# Sequence edits in a minibinder against an Xre/MbcA/ParS-like antitoxin domain

The target is the antitoxin Xre/MbcA/ParS-like toxin-binding domain-containing protein from Pseudomonadota.

Target sequence: MHRYDATYIAELATRVFADRKEAAAWLDRASVQLGGRCPREVLGTEDGARRIVELLTQIDDDDRLHGGGITGQR

Starting binder sequence: SVNLTVKEAEEIYRIMFRAILKNFPMEETAKILKKNLKILIEAFKNTKSPEVKQVIREIVKELEPLRKIMKREGKKEALEVLNEADRLVKEDQ

Folding the sequences together gives this model.
Amino acid sequence: MHRYDATYIAELATRVFADRKEAAAWLDRASVQLGGRCPREVLGTEDGARRIVELLTQIDDDDRLHGGGITGQR
Amino acid sequence: SVNLTVKEAEEIYRIMFRAILKNFPMEETAKILKKNLKILIEAFKNTKSPEVKQVIREIVKELEPLRKIMKREGKKEALEVLNEADRLVKEDQ
């Protein structure tokens, strides 16, 4: 099984957001970085799935780099 | 009056970028954009630093894709502030 299937991505998102409900909401809301498409609707292709993994990794890296304390900044 | 360092301008961009990256609800994103772009607009008008002006110019360029989305989502106030920022940085060369 390739690591970019829908189950893998949902679990990755849940870990990144530390909240299953927030992760699901992220997958279902329009993304500026996807041109207004939601992340879930691009998962049907390998390129779309890889892009979503990259976005989730970027969120996770940003949280680590800025200590999480900045994430609630207005 | 608002004066910013380069680092402070970059942090304001990070606040806006993070809302985009985490797909905040569009109403919340629009509020964050409106608030933070107004800070950058005032800083751009008030600064004598070419470095701060250039950073703000680049931030406004990076936010250009949001205009179409704010227009589509009916976020009139955020769109107006985006338009003002764009006009300001272009007229200043």
């Amino acid at each position: 099984m390739h690591r970019y299937d829908a189950t893998y991505i949902a679990e990755l998102a849940t870990r990144v957001f530390a909240d299953r409900k927030e992760a699901a909401a992220w997958l279902d809301r329009a993304s500026v970085q996807l041109g207004g498409r939601c992340p879930r609707e691009v998962l049907g292709t390998e390129d779309g799935a890889r892009r979503i993994v990259e976005l989730l990794t970027q969120i996770d890296d940003d949280d680590r780099l800025h200590g999480g304390g900045i994430t609630g900044q207005r | 009056s608002v004066n910013l360092t380069v680092k402070e301008a970059e942090e304001i961009y990070r606040i806006m970028f993070r809302a985009i990256l985490k797909n905040f609800p569009m109403e919340e994103t629009a509020k964050i954009l409106k608030k933070n772009l107004k800070i950058l607009i005032e800083a751009f008008k008030n600064t004598k630093s070419p470095e701060v002006k250039q950073v703000i110019r680049e931030i406004v360029k990076e936010l250009e894709p949001l205009r179409k989305i704010m227009k589509r989502e009916g976020k009139k106030e955020a769109l107006e502030v985006l338009n003002e920022a764009d006009r300001l940085v272009k007229e200043d060369q």

All structures and binding effects described here, however plausible, are computed rather than measured.

## 1. T29L+L82F

The first step edits binder residues T29 in helix 2 and L82 in helix 4, neither in steady contact with the target. With T29L+L82F in place, the binder is predicted to bind less well than the parent sequence, meaning the best design so far, which is kept. The variant cannot be placed reliably on the target. Direct contacts do not explain this, although larger side chains could disturb the binder's own fold.

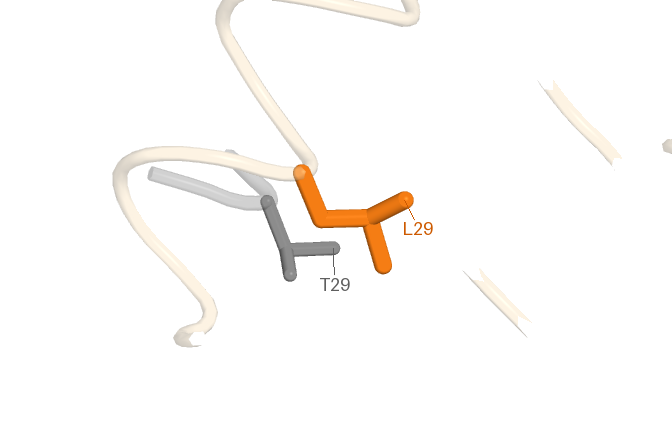
T29L is shown with no target residue near enough to draw; close-ups show the old side chain in gray, the new one in orange and target residues in blue. Throughout, dashed lines are the polar contacts of just the one model drawn; only those that persist from model to model count as bonds in the text.

## 2. K22F+N23D

Binder K22 ends helix 1 and rests against target F17 and I59. In the following loop, N23 hydrogen-bonds to the backbone of target W26, lies against W26 and S31, and bonds to target R29 through its own backbone. The predicted grip of the K22F+N23D variant loosens, and both edits are dropped. No dependable binding mode emerges. The pair removes a positive charge and adds a negative one, which may suit this partly acidic site poorly.

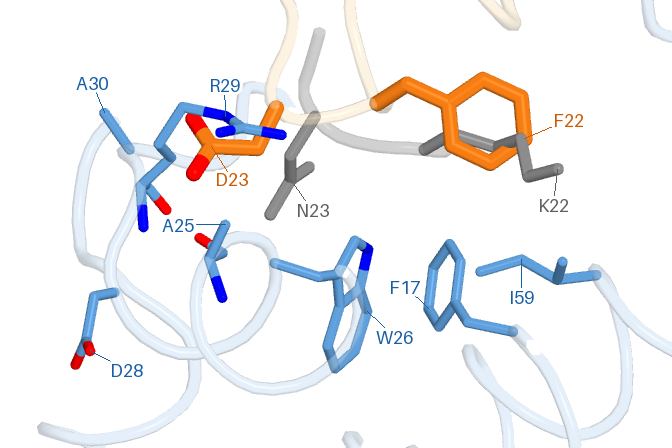
K22F+N23D is overlaid on the parent pose near target F17, W26, R29 and I59.

## 3. L66A

Binder L66, in helix 3, sits against target V32. Carrying L66A, the binder forms a predicted interaction far stronger than that of the parent sequence, and the variant becomes the new parent. A66 only grazes V32, while binder M26 gains contact with target A30. The leucine probably crowded this spot, and a smaller side chain may let the neighbouring binder surface settle against the target loop.

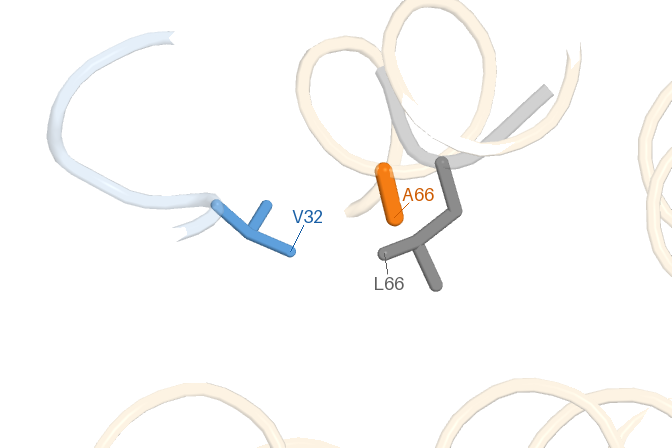
L66A is shown beside target V32.

## 4. N23A+P65D

Binder N23 hydrogen-bonds to target W26 and R29 and touches S31, while P65 in helix 3 brushes target V32. With N23A+P65D in place, the binder is expected to bind far less well, so the parent sequence stands. The modelled placement is uncertain. Alanine cannot form side-chain hydrogen bonds, and aspartate brings charge near a nonpolar valine; either could account for the loss.

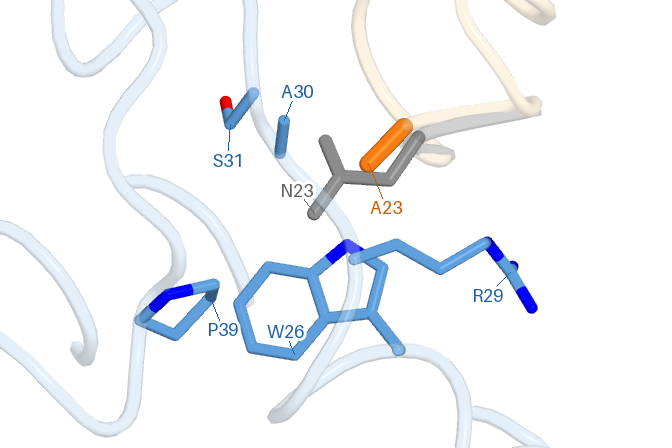
N23A is shown with target W26, R29, A30, S31 and P39.

## 5. P25V

Binder P25, in the loop after helix 1, leans on target R29. The computed grip of the P25V variant loosens sharply, and the edit is discarded. V25 scarcely reaches R29, and binder M26 loses its contact with target A30. Proline restricts the backbone, so it likely holds the loop in a shape that presents both binder residues to the target.

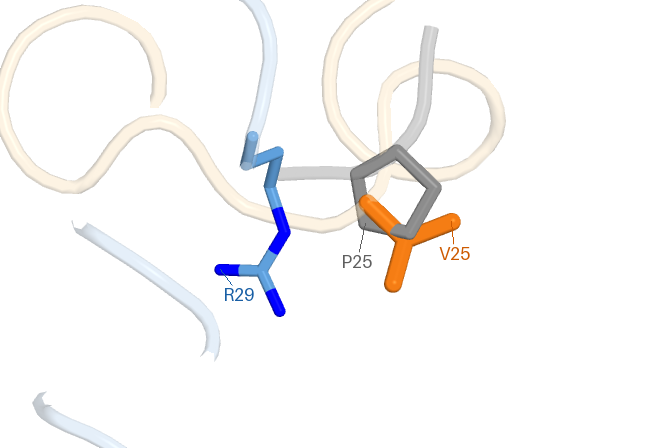
P25V is shown beside target R29.

## 6. R14P

Binder R14, in helix 1, lies against target H66 and hydrogen-bonds to it. Carrying R14P, the binder has a far weaker predicted interaction than the parent sequence, which is retained. The variant has no well-defined position on the target. Proline removes the long polar side chain and lacks the backbone hydrogen that a helix needs, so it may also distort helix 1.

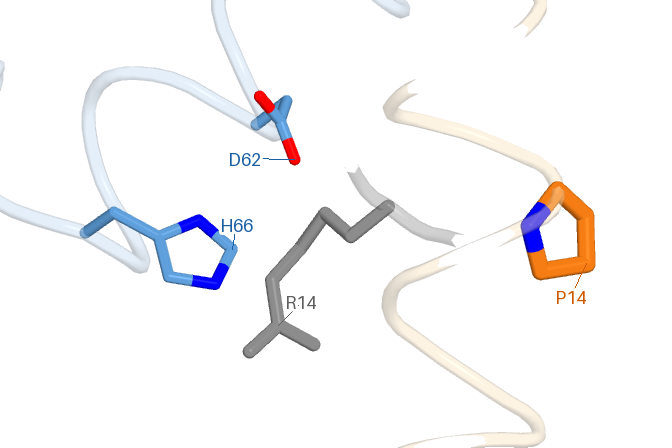
R14P is overlaid on the parent pose near target D62 and H66.

## 7. N23G+I69V

Binder N23 engages target W26, R29 and S31, and I69 in helix 3 contacts target V32 and G35. With N23G+I69V in place, predicted binding is worse, and the pair is not kept. G23 retains only the backbone hydrogen bond to R29. Binder L21 loses its backbone bond to W26 and gains contact with target D62. V69 keeps the isoleucine's partners and adds target G36, so loss of the asparagine side chain is the likelier cause, though it is not tested alone.

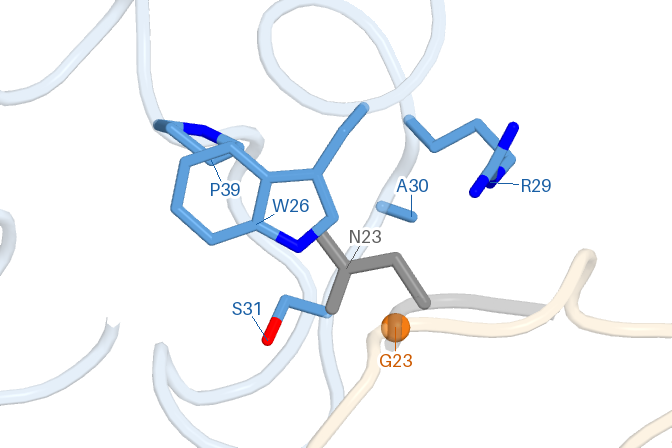
N23G is shown with target W26, R29, A30, S31 and P39.

## 8. M26Y+I69V

Binder M26, at the start of helix 2, covers target A30 and V32, while binder I69 meets target V32 and G35. The modelled grip of the M26Y+I69V variant loosens, leaving the parent sequence unchanged. Y26 touches only A30, and V69 only V32. A rigid ring may follow this target loop less closely than flexible methionine, but the shorter valine could also contribute.

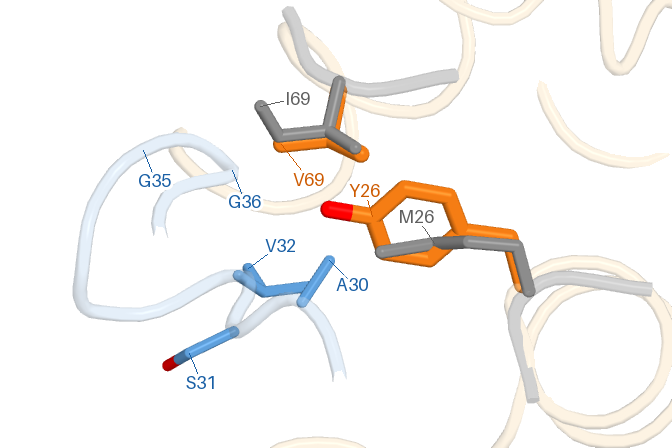
M26Y+I69V is shown with target A30, S31, V32, G35 and G36.

## 9. R14K+N23E

Binder R14 hydrogen-bonds to target H66, and binder N23 to target W26 and R29. Carrying R14K+N23E, the binder is predicted to interact far more weakly than the parent sequence, and neither edit goes forward. The complex is too uncertain to assign contacts. Lysine keeps arginine's charge but not its reach or bonding geometry, while glutamate is longer than asparagine and lacks its side-chain hydrogen-bond donor. Both changes may matter.

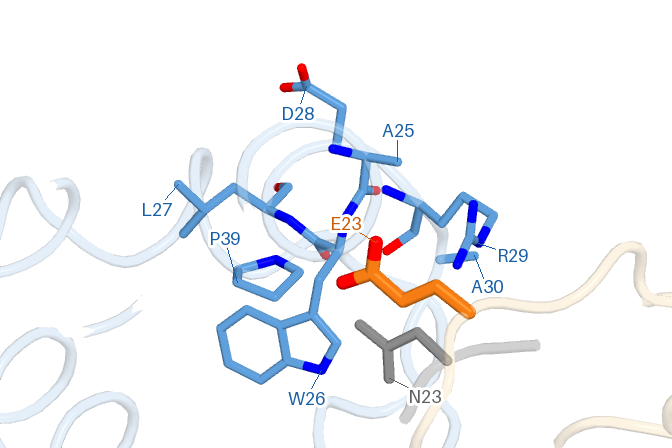
N23E is overlaid on the parent pose near target W26, D28, R29 and A30.

## 10. K7E

Binder K7, early in helix 1, makes no lasting contact with the target. With K7E in place, the binder is expected to bind about as well as before, and the parent sequence keeps K7. E7 likewise has no steady partner, which probably explains why even a charge reversal is tolerated.

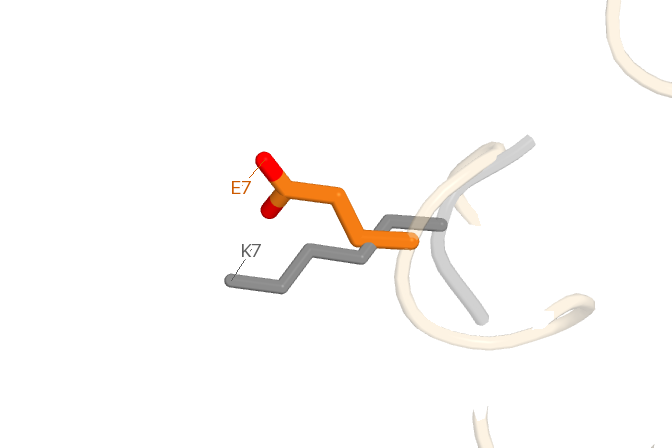
K7E is shown with no target residue close enough to draw.

## 11. P25F+P65V

This step replaces binder P25, which rests on target R29, and binder P65, which lightly touches target V32. The predicted grip of the P25F+P65V variant loosens greatly, and both prolines stay. No reliable bound arrangement is found. Given step 5, losing the loop proline could be sufficient, but an effect at position 65 cannot be excluded.

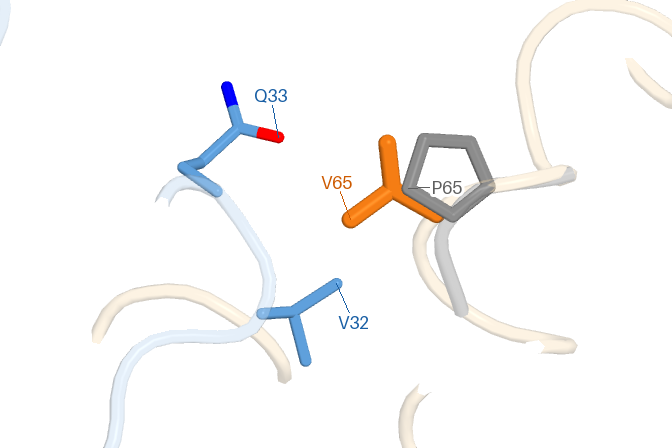
P65V is overlaid on the parent pose near target V32 and Q33.

## 12. I20E

Binder I20, in helix 1, fits against target V32 and Q33. Carrying I20E, the binder forms a far weaker computed interaction than the parent sequence, so I20 remains. The variant's position on the target is unresolved. Glutamate likely removes a hydrophobic contact with V32 and puts a charge where water has limited access.

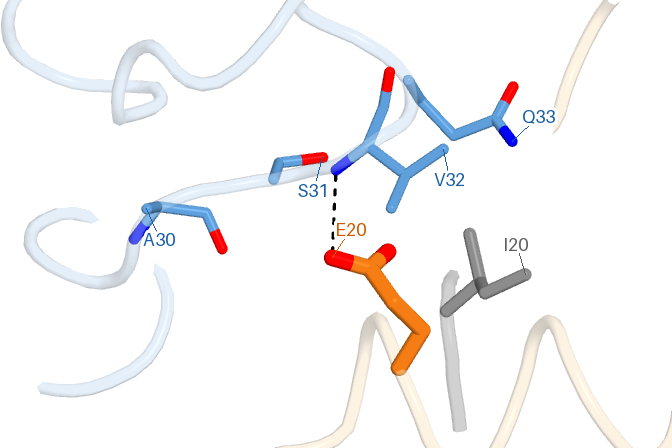
I20E is shown with target A30, S31, V32 and Q33.

## 13. L21W

Binder L21, in helix 1, nestles against target Q58 and I59, and its backbone hydrogen-bonds to target W26. With L21W in place, predicted binding is far worse, and the edit is rejected. No trustworthy complex results. Tryptophan is probably too bulky for the space beside the target helix and may push the binder backbone away from W26.

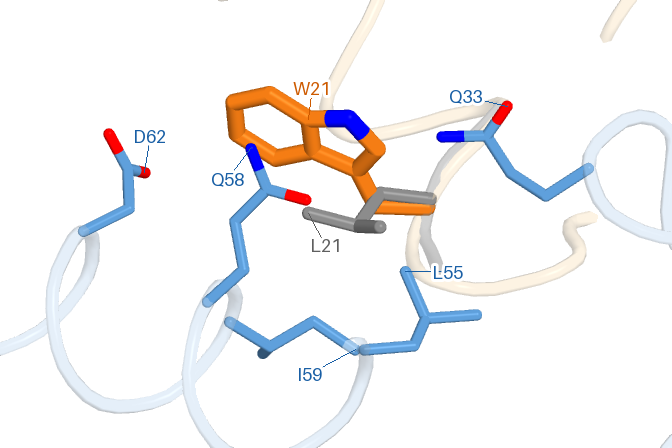
L21W is shown with target Q33, L55, Q58, I59 and D62.

## 14. R72Y

Binder R72, in helix 3, hydrogen-bonds to the backbone of target G35. The modelled grip of the R72Y variant neither tightens nor loosens appreciably, and the parent sequence is kept. Y72 makes no persistent target contact, which suggests that the bond to G35 contributes little overall.

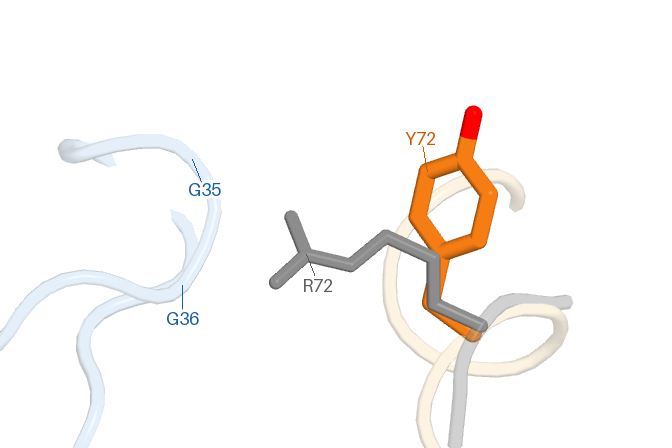
R72Y is shown with target G35 and G36.

## 15. F17R+R72K

Binder F17, in helix 1, only skims target Q33 and Q58, while binder R72 bonds to the backbone of target G35. Carrying F17R+R72K, the binder forms a stronger predicted interaction than the parent sequence and replaces it. K72 preserves the G35 bond, R17 lies just within reach of target Q58 and D62, and binder L21 loses contact with Q58. Arginine may complement the acidic surface around D62 better than phenylalanine does, although neither edit is isolated.

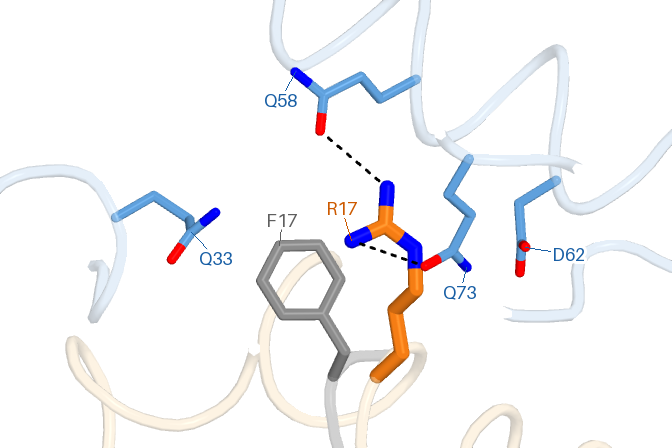
F17R is shown with target Q33, Q58, D62 and Q73.

## 16. L21I+N23Y

Binder L21 contacts target I59 and makes a backbone bond to target W26. Binder N23 now bonds to the backbones of target W26 and R29 and also touches S31. With L21I+N23Y in place, the binder is expected to bind far less well, and the pair is dropped. The variant lacks a credible binding mode. Isoleucine branches closer to the backbone than leucine, and tyrosine is much larger than asparagine, so either may fit poorly here.

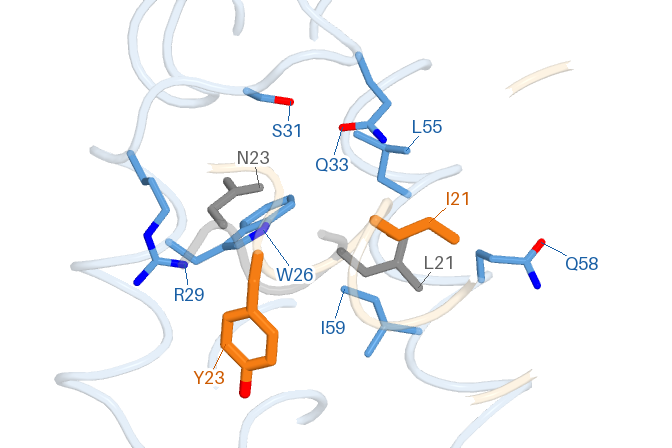
L21I+N23Y is shown with target W26, R29, S31, Q58 and I59.

## 17. F24V+I69V

Binder F24, in the loop, has marginal contact with target R29, and binder I69 lies against target V32 and G35. The predicted grip of the F24V+I69V variant tightens, making it the parent sequence. Both valines keep the earlier contacts. Elsewhere, binder R18 gains a salt bridge to target D62, binder L21 regains target Q58, and binder K22 loses a salt bridge to target D63.

The smaller side chains may allow helix 1 to shift. I69V also appears in the unfavorable pairs of steps 7 and 8 and is never tested alone, so its own effect is unknown.

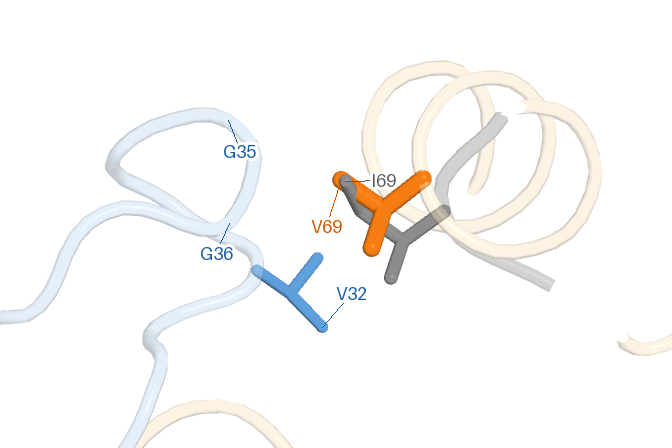
I69V is shown with target V32, G35 and G36.

## 18. K7Q

Binder K7 in helix 1 still has no steady target partner. Carrying K7Q, the binder forms a computed interaction that roughly matches that of the parent sequence, and the edit is not adopted. Q7 makes no stable contact either. Together with K7E, this suggests that charge at this position matters little.

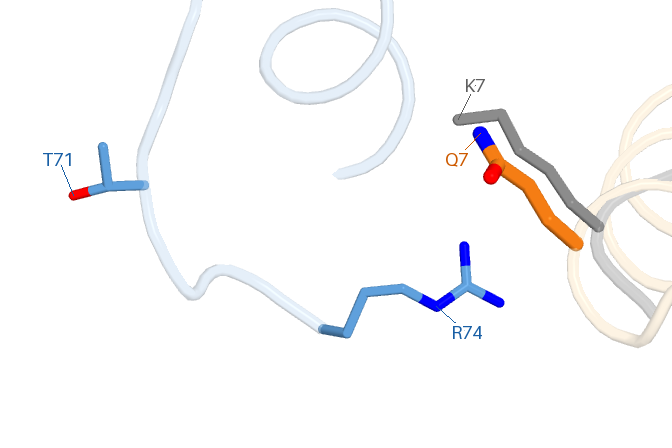
K7Q is shown with target T71 and R74.

## Best design and interface preferences

The best design in the series carries F17R+F24V+L66A+I69V+R72K. It is predicted to bind far better than the starting sequence, and its interface is modelled with confidence.

Final binder sequence: SVNLTVKEAEEIYRIMRRAILKNVPMEETAKILKKNLKILIEAFKNTKSPEVKQVIREIVKELEPARKVMKKEGKKEALEVLNEADRLVKEDQ

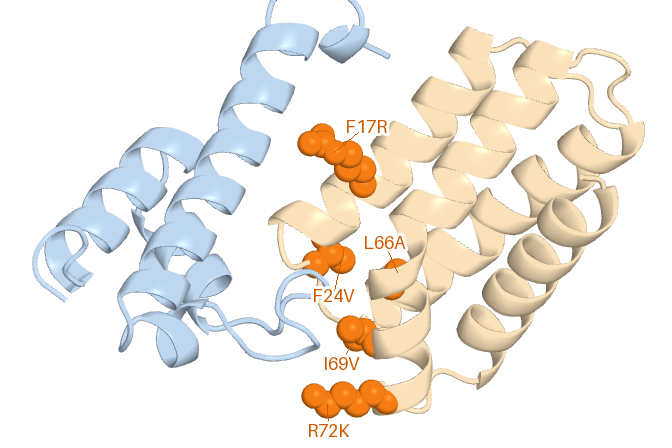
The final complex is shown with the target in pale blue, the binder in pale orange and the side chains that differ from the start as orange spheres.

The predictions favor a positively charged face on binder helix 1 opposite the acidic target helix. In the final model, binder R14, R17 and R18 form salt bridges with target D62; R18 also pairs with target D63, and R14 hydrogen-bonds to target H66. Beside them, medium-sized hydrophobic side chains are preferred: binder I20 against target V32 and Q33, and binder L21 against target Q58 and I59. Binder K22 adds contact with target F17.

In the binder loop, the models favor a compact amide at position 23, where asparagine bonds to the backbones of target W26 and R29. Every variant replacing it fares worse, although each also carries another edit. Binder P25 appears to set the loop's shape, followed by flexible M26 over target A30 and V32. In helix 3, a small side chain at position 66 is strongly favored over leucine, while V69 covers target V32 and G35. Binder positions 7 and 72 tolerate the substitutions tried.

Single edits argue against proline at binder position 14, negative charge at 20, a bulky aromatic at 21 and loss of the proline at 25, each of which greatly weakens predicted binding.